Mutating a nanobody against a bacterial SinR family protein

Target, a bacterial SinR family protein (possibly a single domain of it): MTVYLVSYDLNTPGQKHQKLLEAIKKYPGWARISESCYAIKTNSTVQAVYDALAAIIDRNDQLYIITVSKPWTGFGPKEVNEWLDSNL

Starting nanobody, numbered sequentially along its chain: EVQLVESGGGLVQPGGSLRLSCAASGFTFSEYEMSWVRQAPGKGLEWVSYISYSGRITNYADSVKGRFTISRDNSKNTLYLQMNSLRAEDTASYYCARYALVGALYDVWGQGTLVTVSS

A model of the two together, with the target as the first chain:
């Protein structure tokens, strides 16, 4: 499986934000990095991930899907740090 | 232990208002996004509203938008739902739910508080 960062910026969140969160959290692995950035772990390609999530948002929203791996560093909740250690 | 406890439900007439509270304990409340989710008698769960961990981002189901307001006070470890212009269709048990940081969508639920909107 590959780990991607999913970074987004929604101009008018509303119900599409809830739908986006639900879609992200259906992937086999995920962790919240920030209010607008998630890590996901999946067998899907980067393009397949983009196509699935882009269908939820509007043309004026931003969406980036970026492959990530170790090494990593940062500061945040212990549960997220452990997820990154285990999955990257 | 991690707990969410809702209060503020009751019987109210159509057009009335109620304020629900959700008291959080046993975890760092300010790290977690929260939602209100409701279940009408004999029906499935319906997402009502979302608030980000900072409180900066709020979202609503179309059925409640303009009538309900979600808020949080991170210094008091409390989530709120202000419900105005209540309708019979709003009759449900209302649950506060904590978004997981990893894995599941929600990982902690309250026991719920019943709101009945009736003439």

All structures and binding effects here come from computation, and none has been measured.

1. Problem: Nanobody E33, in CDR1, forms a salt bridge with target R32 and a hydrogen bond with target Y38. What does E33→D do? Solution: Computed binding goes up, and this design becomes the reference, on which further mutations are built and judged. D33 keeps the salt bridge but drops the Y38 bond, and nanobody Y53 loses a backbone hydrogen bond to target E35. The shorter acid may meet R32 more comfortably, though the contacts alone do not explain the gain.

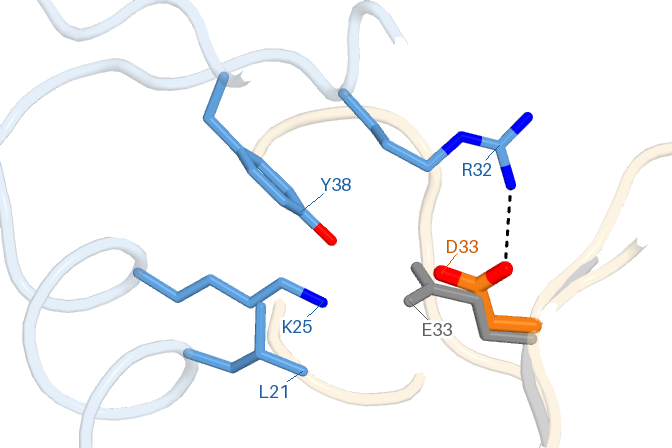
E33→D near target L21, K25, R32 and Y38, with the old side chain gray, the new one orange and target residues blue. Here and below, any dashes link polar atoms that lie close in one sampled model; only those that persist from model to model count as bonds in the text.

2. Problem: In CDR3, V102 rests against target A31 and W83. How does the slightly larger V102→I fare? Solution: Computed binding holds about steady, so the reference keeps valine. Isoleucine retains both contacts and also reaches target E79, apparently to little benefit.

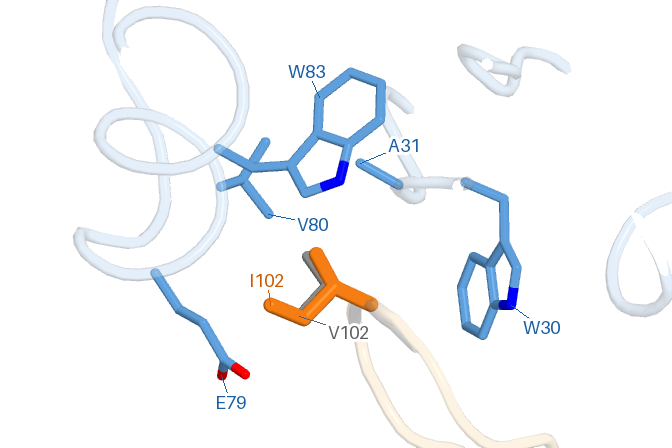
V102→I among target W30, A31, E79, V80 and W83.

3. Problem: Nanobody Y32, in CDR1, hydrogen-bonds to target E79. What follows when Y32→G removes its side chain? Solution: Computed binding goes down. Glycine only grazes target R32, although nanobody D33 and L101 gain contact with that arginine. The lost bond and a floppier loop are plausible causes.

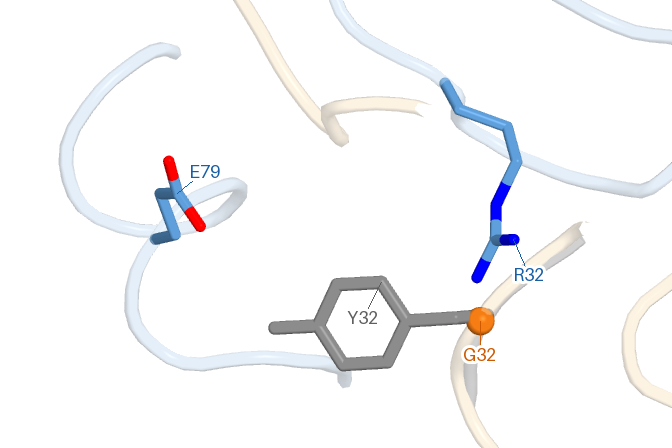
Y32→G beside target R32 and E79.

4. Problem: The nanobody's D33 pairs with target R32. What is the effect of D33→P? Solution: Computed binding drops sharply, and no reliable bound arrangement emerges. Proline has no charge to offer the arginine and may also distort CDR1.

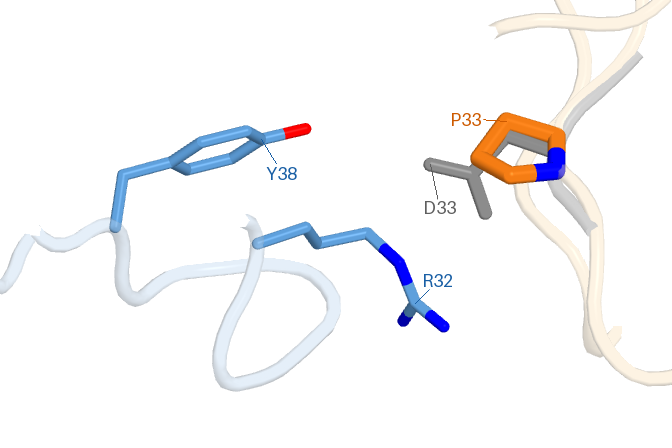
D33→P with target R32 and Y38.

5. Problem: G103, in CDR3, hydrogen-bonds through its backbone to target W30. What happens with G103→D? Solution: Computed binding goes up greatly, making this the new reference. D103 bonds to W30 through both backbone and side chain, including a backbone-to-backbone link, and also hydrogen-bonds to target W83. This network probably fastens the loop to the target's strand, outweighing the contacts that nanobody Y50, D62 and L105 lose with target H17, Q15 and K25, respectively.

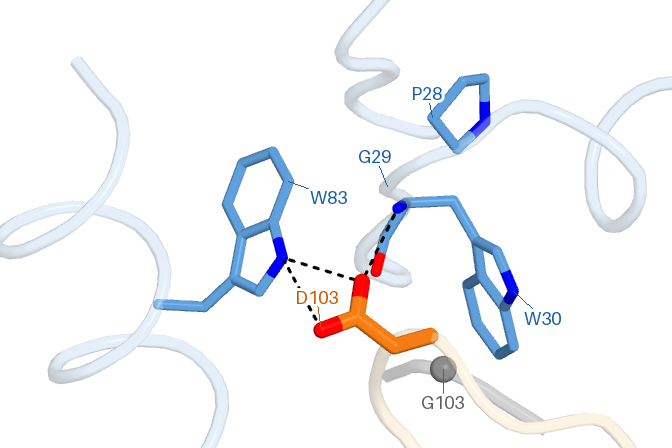
G103→D near target P28, G29, W30 and W83.

6. Problem: Next along CDR3, A104 just brushes target W30. Does adding a hydroxyl with A104→S matter? Solution: Computed binding is essentially unchanged, and alanine stays. Serine makes the same faint contact, so its hydroxyl seems to have no partner on the target.

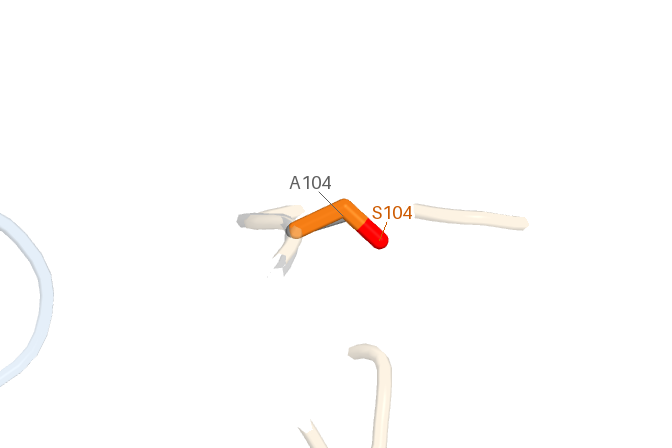
A104→S, with no target residue near enough to draw.

7. Problem: Nanobody D33 has a salt bridge to target R32. Where does D33→K take the design? Solution: Computed binding goes far down. The nanobody cannot be placed with confidence, plausibly because a positive lysine now faces a positive arginine.

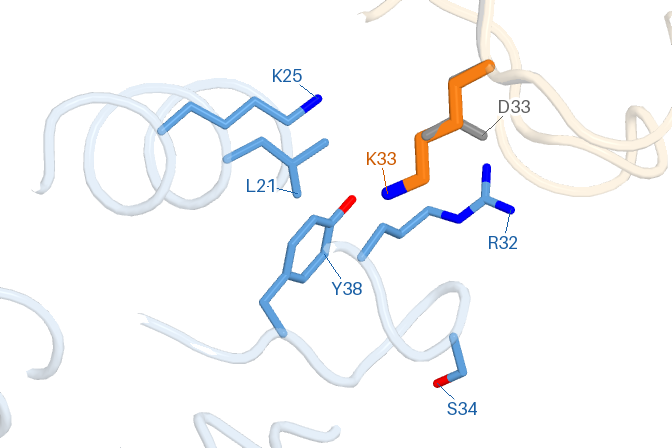
D33→K laid onto the earlier design's pose, near target L21, K25, R32, S34 and Y38.

8. Problem: L101, in CDR3, lies against target P77 and V80 while its backbone bonds to that of target R32. What comes of L101→A? Solution: Computed binding falls steeply. Alanine keeps the backbone bond but touches target E79 in place of P77 and V80, so lost hydrophobic packing is the likely cost. Nanobody Y53 regains its bond to target E35, while nanobody D33 comes close to that same acid, a possible repulsion.

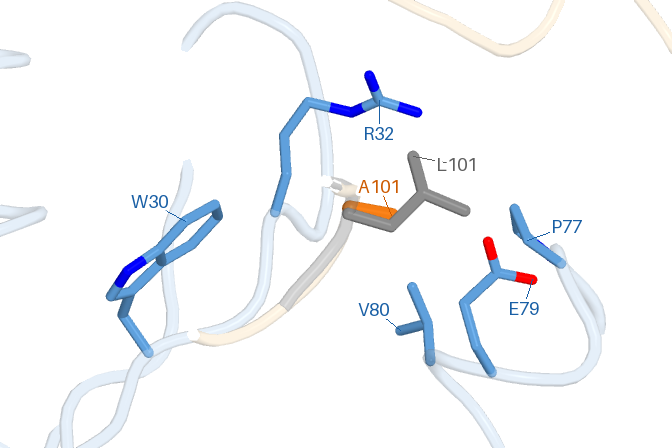
L101→A among target W30, R32, P77, E79 and V80.

9. Problem: In the current reference, nanobody V102 contacts target A31, V80 and W83. How does V102→L compare? Solution: Computed binding goes down a long way. Leucine keeps A31 and W83 but trades V80 for target E79. Isoleucine has those same partners without penalty in an earlier reference, so contacts do not explain the drop. Branching next to the backbone, shared by valine and isoleucine, may suit this spot.

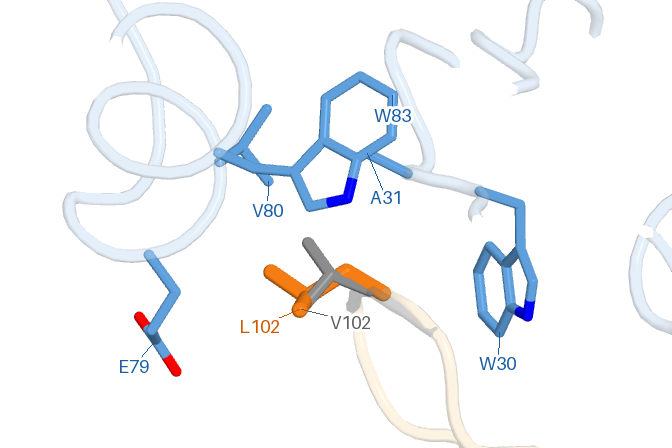
V102→L with target W30, A31, E79, V80 and W83.

10. Problem: S52, in CDR2, sits against target E35 and hydrogen-bonds to it. What does S52→K bring? Solution: Computed binding drops heavily. Lysine does form a salt bridge with E35, as does nanobody R98 with target E79. However, nanobody D33 loses its bridge to target R32, and nanobody W47 and Y50 lose their packing against target Q18 and L21. The long side chain probably shifts the whole interface.

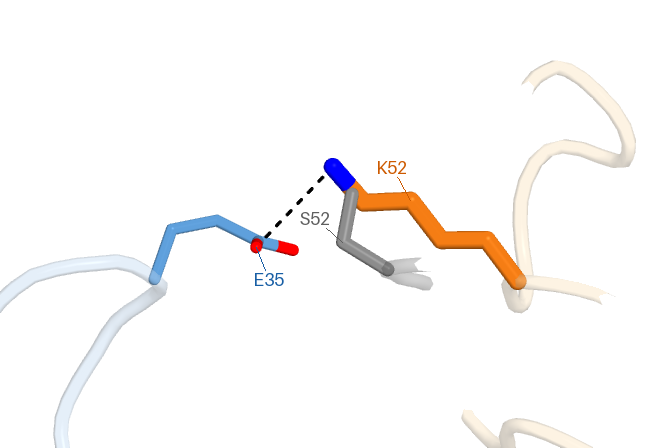
S52→K beside target E35.

11. Problem: Nanobody D103 hydrogen-bonds to target W30 and W83. What if D103→P stiffens the loop? Solution: Down goes computed binding, by a wide margin. Proline leans on target G29 and W30 without any of those bonds, and nanobody V102 loses target V80. New contacts from nanobody Y50 and Y53 do not make up the difference. Lacking both a backbone NH and a polar side chain, proline likely cannot anchor the loop.

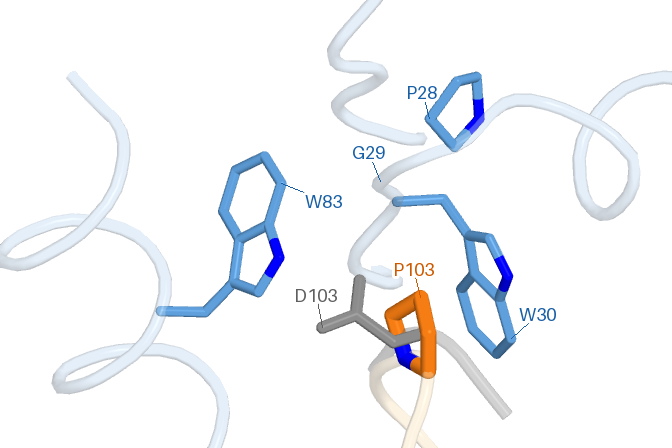
D103→P near target P28, G29, W30 and W83.

12. Problem: The side chain of nanobody L101 meets target P77 and V80. How does an aromatic ring, L101→Y, do here? Solution: Computed binding goes down markedly. Tyrosine keeps leucine's contacts and adds packing against target R32 and E79, but nanobody Y32 loses its hydrogen bond to E79. The ring may crowd a site that fits leucine.

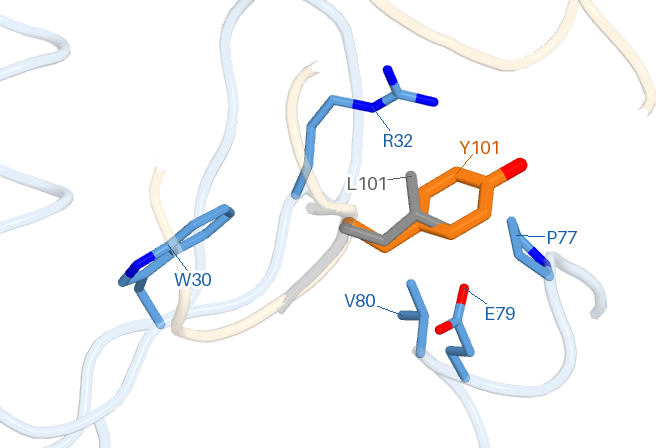
L101→Y among target W30, R32, P77, E79 and V80.

13. Problem: D33→Q puts a neutral amide where the nanobody pairs with target R32. Which way does the prediction move? Solution: Computed binding sinks far below the reference, leaving no trustworthy model of the complex. Glutamine is close in shape to the original glutamate, which suggests that negative charge is what this position needs.

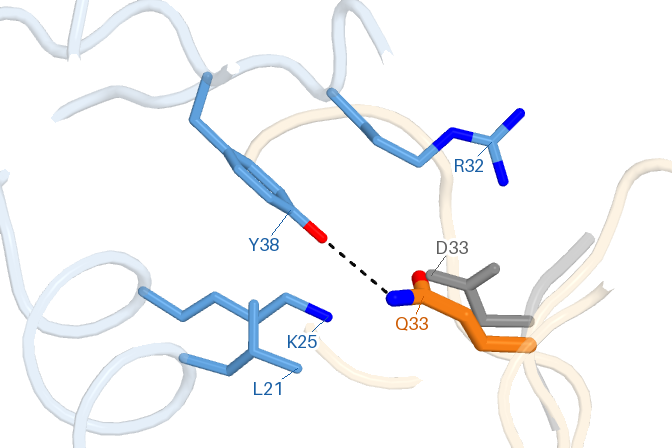
D33→Q with target L21, K25, R32 and Y38.

14. Problem: Nanobody S52 donates a hydrogen bond to target E35, as histidine also could. What results from S52→H? Solution: Computed binding goes down sharply. Histidine touches E35 without bonding, and nanobody D33, W47 and Y50 lose the same contacts as with lysine. Two larger residues causing the same disruption point to a shortage of room.

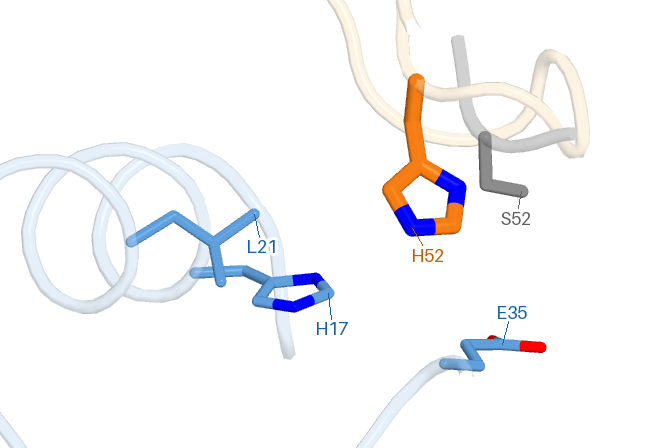
S52→H near target H17, L21 and E35.

15. Problem: Y50, in CDR2, presses against L21 on a target helix. What does Y50→H change? Solution: Computed binding declines. Histidine only skims target Q18 and L21, and its smaller, more polar ring probably covers the leucine less well.

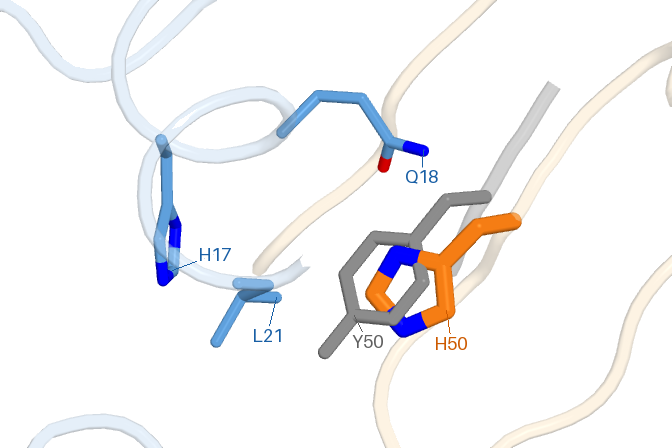
Y50→H beside target H17, Q18 and L21.

16. Problem: Nanobody L101 touches target P77 and V80 and shares a backbone bond with target R32. How does L101→P turn out? Solution: Computed binding goes down, though less than with alanine or tyrosine. The backbone bond survives, presumably through proline's carbonyl, but the side chain meets target E79 instead of P77 and V80. The compact ring may replace some of leucine's nonpolar bulk without crowding the site.

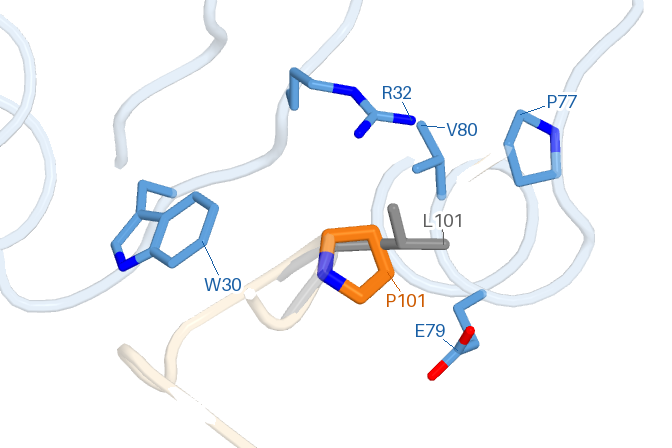
L101→P with target W30, R32, P77, E79 and V80.

17. Problem: Y99, in CDR3, makes only glancing contact with target Q18 and K25 in the reference. What does Y99→D do? Solution: Computed binding goes up strongly, and the design becomes the reference. D99 forms a salt bridge with K25, while nanobody Y50 regains target H17 and framework K65 meets target Q15. Exchanging a loosely engaged ring for a complementary charge probably drives the gain.

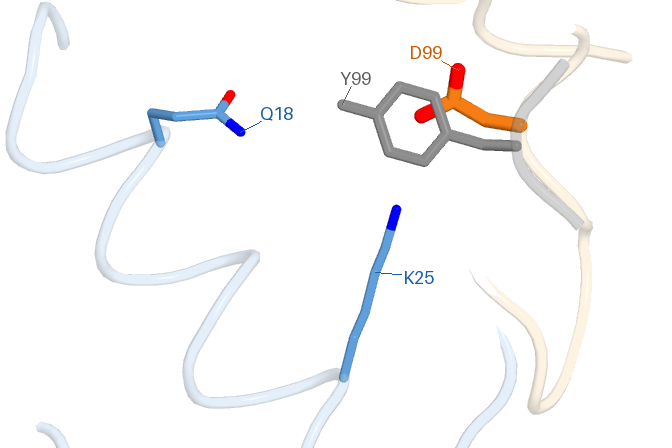
Y99→D beside target Q18 and K25.

The best design carries E33→D, Y99→D and G103→D. Its computed binding is far above that of the starting nanobody, and its interface is predicted with confidence.

Final sequence: EVQLVESGGGLVQPGGSLRLSCAASGFTFSEYDMSWVRQAPGKGLEWVSYISYSGRITNYADSVKGRFTISRDNSKNTLYLQMNSLRAEDTASYYCARDALVDALYDVWGQGTLVTVSS

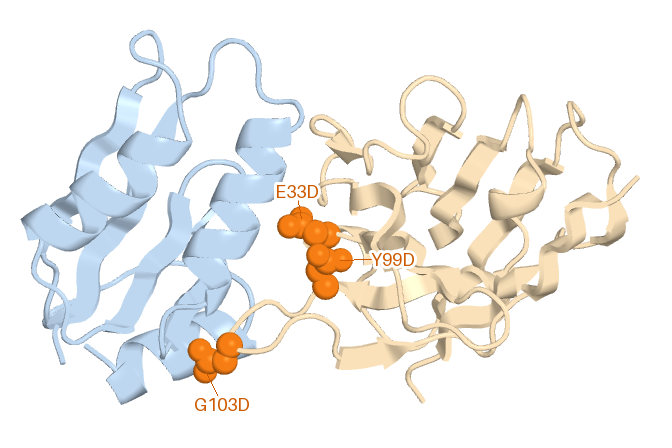
The whole final complex, with the target pale blue, the nanobody pale orange and the mutated side chains as orange spheres.

The predictions favor a nanobody with three well-placed aspartates: D33 opposite target R32, D99 opposite target K25, and D103 hydrogen-bonded to target W30 and W83. They also favor closely fitted hydrophobic side chains, with L101 on target P77 and V80, valine or isoleucine at 102 on target A31 and W83, and Y50 over target L21. A small serine at nanobody position 52 suits target E35, and the nanobody's Y32 supplies a bond to target E79.

They disfavor removing or reversing the charge at nanobody position 33, enlarging 52, shrinking the tyrosines at 32 and 50, replacing L101 with a smaller or aromatic residue, and placing leucine at 102 or proline at 103. Even a new salt bridge can come with lower computed binding when established contacts are lost around it.